An exposed strand edge beside a partly greasy helical surface poses a double chemical problem: a binder must replace the water around backbone groups while fitting against nonpolar side chains. The target here, 8-oxo-dGTP diphosphatase from Sporomusa, offers such a site. All structures and binding effects below are computed rather than measured, and may be mistaken.

Target sequence: MKEVVAGLIKKNNKLLITRRTFPPELNGKWEFPGGKIEKNETPQQGLEREIFEELSMRVCAREHFMSVRHQHSRGPINLLFYWAEWVEGDAVLTDHDMFAWVDIHELNQYDLAPADAAVAQSLQIVSE

Starting 64-residue minibinder: DFYGIEIISPSKEIRENAGEIALKLLEEVKNSKSNSEKNEQKLFFAQLFFKEYLKYKKEKKKEQ

Folding the sequences together gives this model.
């Protein structure tokens, strides 16, 4: 079972989303950033490591928010969404072409990947 | 390809609000002038959260 962690990274009441250009099926889709959880790390550790590797940012991972399973031809992927707080650093793009700090109420203006879109809809109600 | 999505582990925060999330999505569809694809996505998400609401109700009933 492939497990991917994604961060609802909060800074000044905004959340970070990034846009991918690769692979082709994700081209132009926005997502909450994260990556694959490695052996011997918690989801929180994986999130903090992936964000540093991909964006040169330090974040503090917090509570679990929601996990979503995505069924596709190559097997199921579990996406684990965790709250996180920005600590320091400006995003430095490597595998993404854009990023945005977005007010929760404006997330629906972005073409989010399917799982991320479901999370964004729930945030409309459960946000502070 | 949103049809291949299911919620597998909601937080307490999500469970407690799942019904309201589903209702908001249904209201948006009712009032929407957007294309049918976006409405279809919202209806599917409403079903996802409504299922979580039903699970929450069953859990409360079992605790009684």
């Amino acid at each position: 079972m492939k497990e991917v962690v994604a961060g609802l990274i909060k800074k000044n009441n905004k959340l970070l989303i990034t846009r991918r250009t690769f692979p082709p099926e994700l081209n132009g889709k926005w997502e909450f950033p994260g990556g694959k959880i490695e052996k011997n790390e918690t989801p929180q550790q994986g999130l903090e490591r992936e964000i540093f590797e991909e964006l040169s940012m330090r974040v503090c991972a917090r509570e679990h928010f929601m996990s979503v399973r995505h069924q596709h031809s190559r097997g199921p992927i579990n996406l684990l969404f965790y709250w996180a707080e920005w600590v320091e650093g400006d995003a430095v793009l490597t595998d993404h072409d854009m990023f945005a700090w977005v007010d929760i109420h404006e997330l629906n203006q972005y073409d989010l990947a399917p799982a991320d879109a479901a999370v964004a809809q729930s945030l409309q109600i459960v946000s502070e | 390809d949103f049809y291949g999505i299911e919620i597998i582990s909601p937080s307490k925060e999500i469970r407690e609000n799942a019904g309201e999330i589903a209702l908001k999505l249904l209201e948006e569809v009712k009032n929407s002038k957007s294309n049918s694809e976006k409405n279809e996505q919202k209806l599917f998400f409403a079903q996802l959260f409504f299922k979580e609401y039903l699970k929450y109700k069953k859990e409360k009933k079992k605790e009684q």

Each candidate changes the running best, initially this starting design. Residues named below belong to the binder up to position 49, and to the target from position 64 onward.

Binder strand residue Ile5 rests against target Val68, His70, Pro114 and Ala115. Does changing Ile5 to Glu make the design bind more or less avidly?

Result: Far less avidly, by prediction. No reliable pose emerges, plausibly because a charge is costly to bury in this largely nonpolar patch.

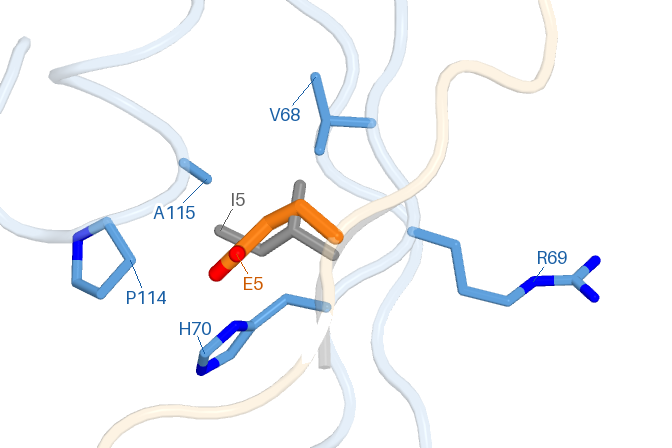
Ile5 to Glu, with the old side chain gray, the new one orange, and target residues including Val68, His70 and Pro114 blue. The close-ups each come from a single predicted structure, whose polar contacts are dashed; the text counts only contacts that most of the models share.

Next to Ile5 and its patch, Glu6 pairs backbones and forms a salt bridge with target Arg69. Is binding better with Ile5 to Ala and Glu6 to Asp?

Result: No, predicted binding is much worse. The binder cannot be placed with confidence. Both side chains shorten, so lost packing, a strained salt bridge or both could be responsible.

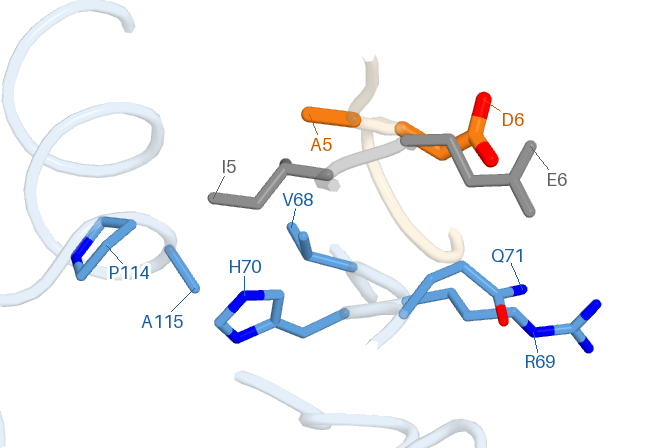
Ile5 to Ala and Glu6 to Asp, laid onto the earlier pose near target Val68, Arg69 and His70.

Loop residue Ser11 touches target Phe65 and hydrogen-bonds to its backbone. How would Ser11 to Val affect engagement?

Result: It greatly weakens modelled engagement. The pose becomes uncertain, probably because valine adds bulk and lacks serine's hydrogen-bonding hydroxyl.

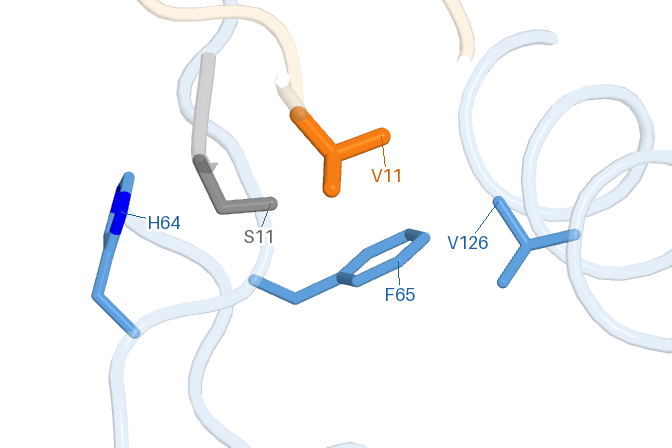
Ser11 to Val beside target His64, Phe65 and Val126.

Ser9 pairs backbones with target Ser67, while Phe49 leans on Met66 and Ser122. Are Ser9 to Asn and Phe49 to Val tolerated without loss of affinity?

Result: No, predicted affinity falls sharply. No dependable complex is found. Removing the aromatic ring may leave a cavity, though neither change is tested alone.

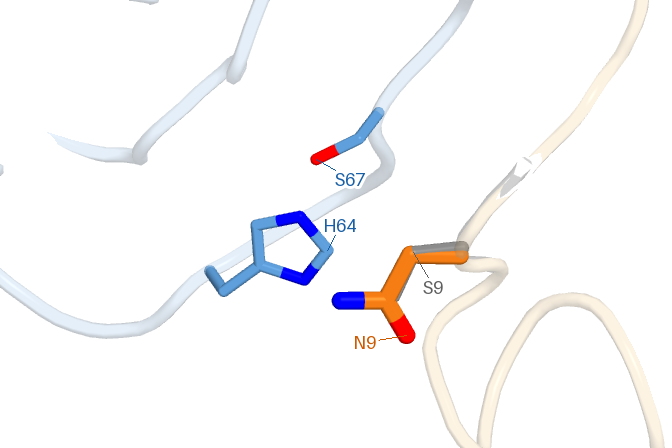
Ser9 to Asn beside target His64 and Ser67.

Asp1 makes a backbone hydrogen bond to target His70, and helix residue Ile21 meets Ser122 and Ile125. Do Asp1 to Met and Ile21 to Ala improve binding?

Result: No, the candidate is expected to bind far worse. Met1 finds no lasting contact, Ala21 reaches only Ile125, and the Glu6 salt bridge disappears. Alanine may be too small, but Met1 could also contribute.

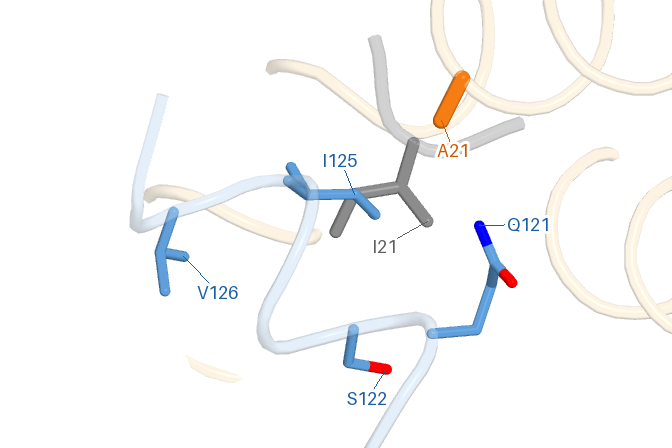
Ile21 to Ala near target Ser122 and Ile125.

Ile8 pairs with target Ser67 and lies across it, Val68, Arg69 and Asn78. Is binding more or less avid with Ile8 to Val plus Asp1 to Glu, beside His70?

Result: Less avid, in the model. Glu1 keeps the His70 bond and adds Pro114, while Val8 stays paired but loses Val68 and Asn78. That reduced coverage is a plausible cause, though it is not isolated.

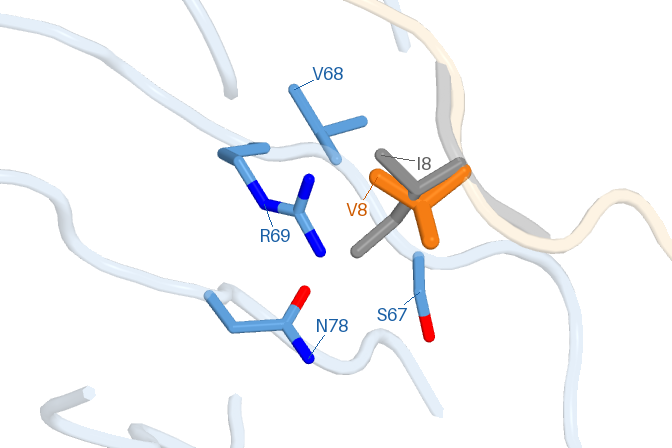
Ile8 to Val among target Ser67, Val68, Arg69 and Asn78.

Does the binder bind better with Ile21 to Val alone, where isoleucine meets target Ser122 and Ile125?

Result: No, computed binding is far worse. There is no trustworthy pose. Valine is only one carbon smaller, which suggests that this spot needs isoleucine's full reach.

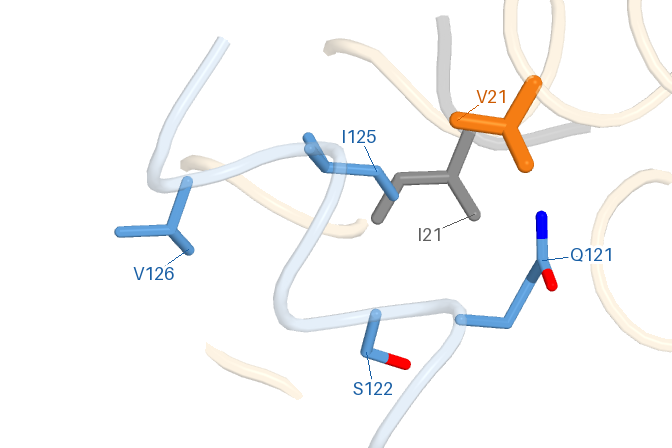
Ile21 to Val near target Ser122 and Ile125.

Asp1 bonds to target His70, and Phe49 covers Met66 and Ser122. How would Asp1 to Gly with Phe49 to Arg alter engagement?

Result: Predicted engagement weakens severely. The model settles on no clear placement. Charged arginine seems ill suited to greasy Met66, although glycine's flexibility may also matter.

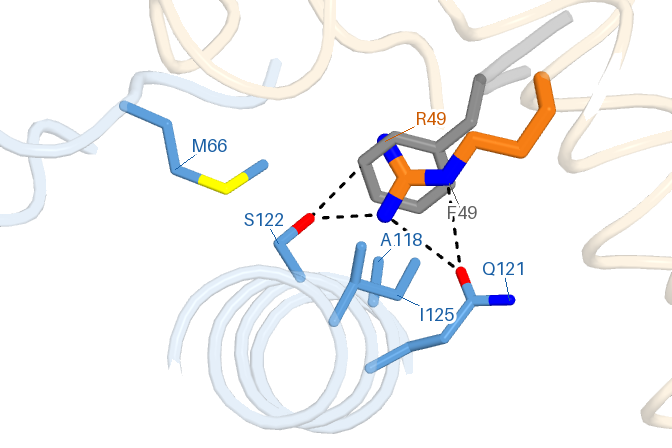
Phe49 to Arg near target Met66, Ala118 and Ser122.

Gln41, on the binder's second helix, only grazes target Ala117. Is Gln41 to Leu tolerated without loss of affinity?

Result: No, predicted affinity drops. Leu41 makes no persistent target contact, and the contacts do not explain the loss.

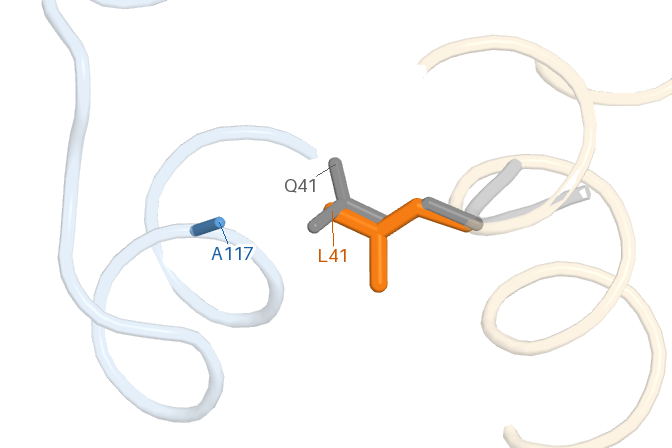
Gln41 to Leu beside target Ala117.

Strand residue Ile7 sits against target Met66. Does Ile7 to Phe make the binder bind better?

Result: No, it binds much worse in the model. The ring keeps Met66 and adds Val68 and Ala118, but Ser9 and Ser11 lose their hydrogen bonds to Ser67 and Phe65. The extra bulk appears to pry the backbones apart.

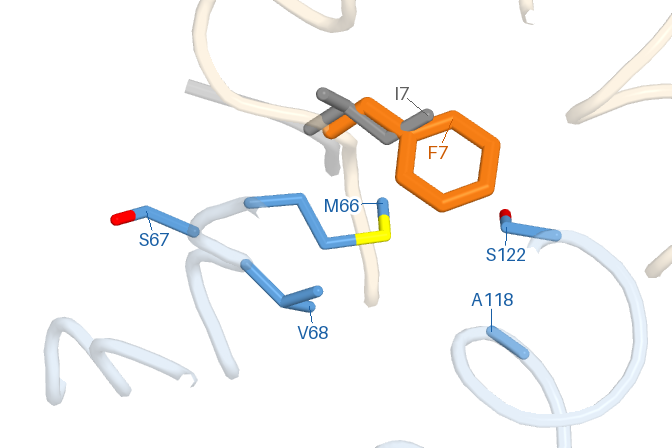
Ile7 to Phe among target Met66, Val68 and Ala118.

With Ile21 to Leu, at the contact with target Ser122 and Ile125, does the candidate bind more or less avidly than the running best?

Result: Much less avidly, as computed. Leu21 retains Ile125 but loses Ser122, and Phe49 trades Met66 for Gln121. Since leucine and isoleucine are equal in size, branching probably matters here.

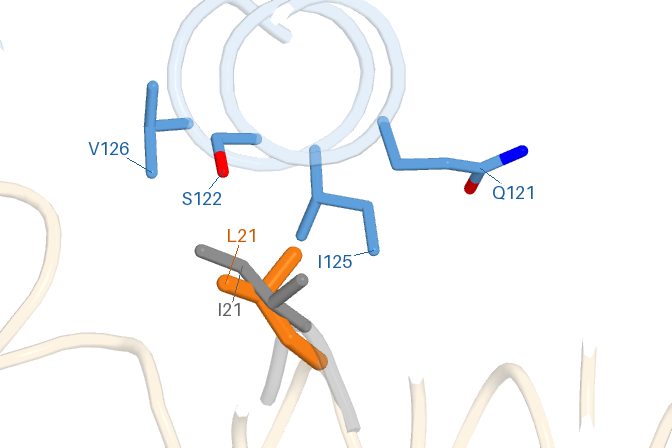
Ile21 to Leu near target Gln121, Ser122 and Ile125.

Pro10 lightly brushes target Phe65 and Met66. Is binding better with Pro10 to Asp?

Result: No, it is predicted to be far worse. Asp10 gains a hydrogen bond to Ser67, while Lys24 loses touch with Gln124. These contacts explain little; proline's rigidity may help shape the end of the strand.

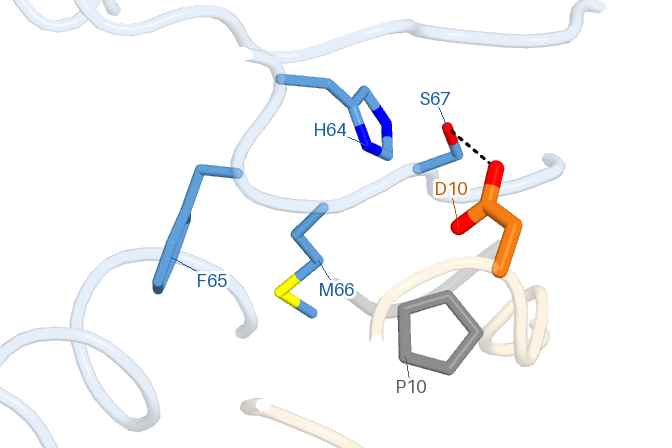
Pro10 to Asp beside target Phe65, Met66 and Ser67.

Ile21 contacts target Ser122 and Ile125, while Gln41 skims Ala117. What would Ile21 to Gln and Gln41 to Ala do to engagement?

Result: They weaken computed engagement greatly. Gln21 keeps Ile125 and hydrogen-bonds to Gln121 but leaves Ser122, and Ala41 has no stable partner. Ser11's hydrogen bonds and Glu6's salt bridge vanish, suggesting that the pair shifts the binder's seating.

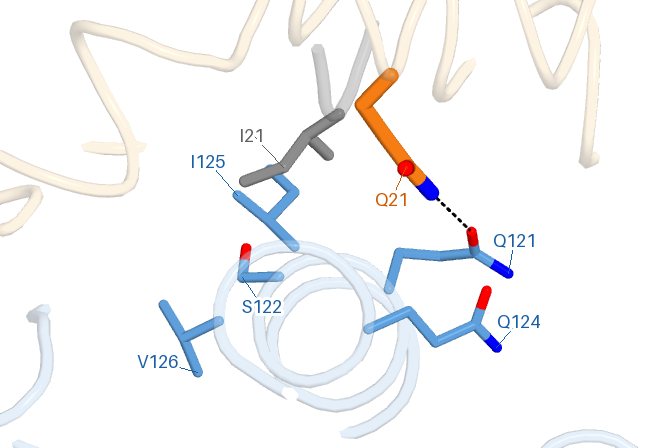
Ile21 to Gln near target Gln121, Ser122 and Ile125.

Loop residue Gly4 meets target Gln71 through a hydrogen bond between backbones. Is Gly4 to Met tolerated without loss of affinity?

Result: Yes, and predicted affinity even improves, making this the running best. Met4 keeps the bond and lays its side chain against Gln71, probably adding packing without disturbing the pairing.

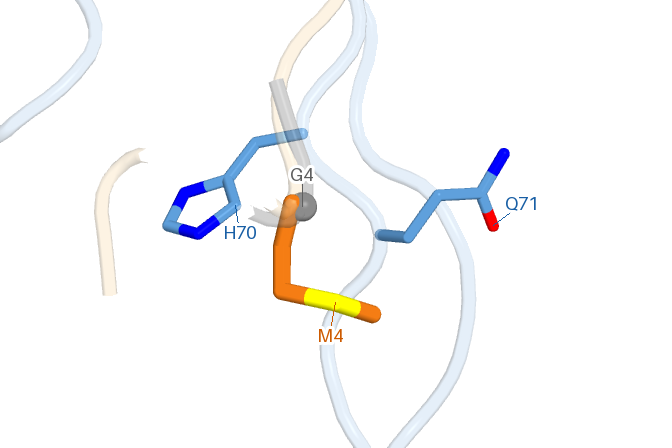
Gly4 to Met beside target His70 and Gln71.

Asp1 now only brushes target His70 and Pro114, while Ser11 still bonds to Phe65. Do Asp1 to Tyr and Ser11 to Leu improve binding?

Result: No, expected binding is far worse. No convincing pose is found. Leucine, like valine earlier, removes the hydroxyl at position 11, a likely cause, though tyrosine may share responsibility.

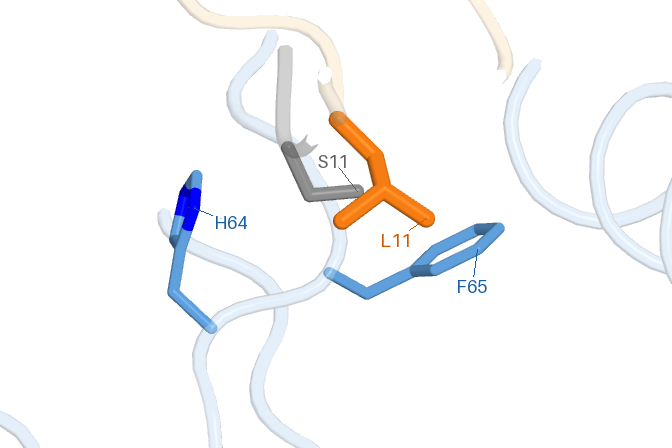
Ser11 to Leu beside target His64 and Phe65.

Ser9 pairs with target Ser67, and Asp1 lies loosely by His70 and Pro114. Is binding more or less avid with Asp1 to Glu and Ser9 to Asp?

Result: About equally avid, by prediction, so neither change is kept. Glu1 grazes Pro114, and Asp9 preserves the pairing while touching His64. A bond made through the backbone can plausibly survive this side-chain swap.

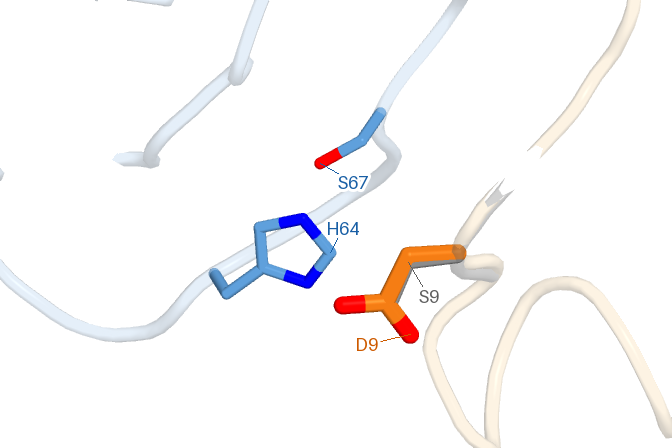
Ser9 to Asp beside target His64 and Ser67.

Ile14 rests on target Phe65 and Met66, and Phe45 on Ala117, Ala118 and Gln121. Does the binder bind better with Ile14 to Val and Phe45 to Met?

Result: Yes, predicted binding is better, and both changes join Met4 in the running best. Both positions keep their partners, and binder Phe2 now packs against Pro114 and Ala117. Slimmer nonpolar side chains may allow closer seating, but neither change can be credited alone.

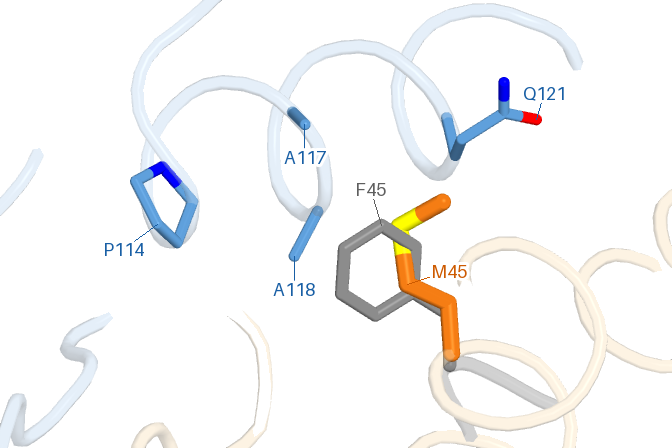
Phe45 to Met near target Ala117, Ala118 and Gln121.

Pro10 skims target Phe65 and Met66, which Val14 contacts more fully. How would Pro10 to Val and Val14 to Thr affect engagement?

Result: Modelled engagement weakens sharply. Val10 reaches Met66, Thr14 trades its packing for a hydrogen bond to Ser122, and Ser11 loses part of its hold on Phe65. Lost rigidity, added polarity or both may be responsible.

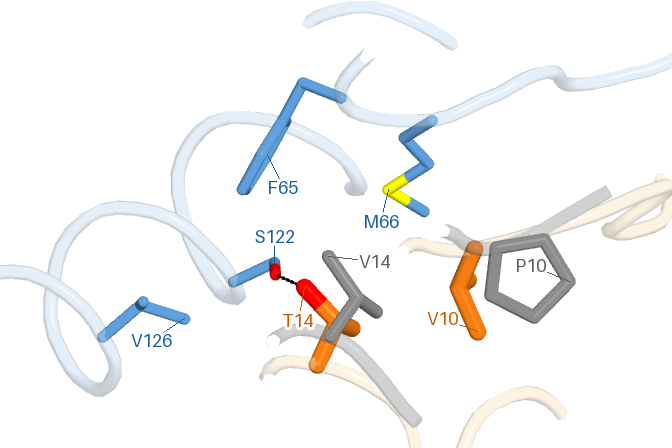
Val14 to Thr and Pro10 to Val near target Phe65, Met66 and Ser122.

The best design overall carries Gly4 to Met, Ile14 to Val and Phe45 to Met. It is predicted to bind better than the start, with a confidently modelled interface.

Final sequence: DFYMIEIISPSKEVRENAGEIALKLLEEVKNSKSNSEKNEQKLFMAQLFFKEYLKYKKEKKKEQ

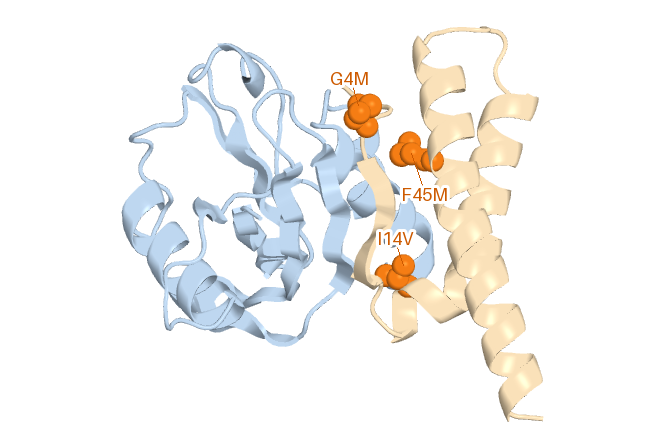
The whole final complex, with the target pale blue, the binder pale orange and side chains that differ from the start as orange spheres.

The predictions favor a binder that pairs backbones with the target's strand from Phe65 to Gln71, through binder positions 4, 6, 8, 9 and 11. Along that stretch they favor methionine at 4, isoleucine at 5, 7 and 8, rigid proline at 10 and small, hydrogen-bonding serine at 11. Glu6 supplies a salt bridge to target Arg69, while position 9 appears to accept serine or aspartate.

On the binder's helices, they favor fitted nonpolar side chains: isoleucine specifically at 21 against target Ser122 and Ile125, Val14 and Phe49 over Met66, and Met45 over Ala117 and Ala118. The evidence for positions 6, 8, 9, 14, 45 and 49 comes only from paired changes.

The predictions argue against charge in the greasy patches, bulk that disrupts strand pairing, and new hydrogen bonds gained at the cost of existing packing.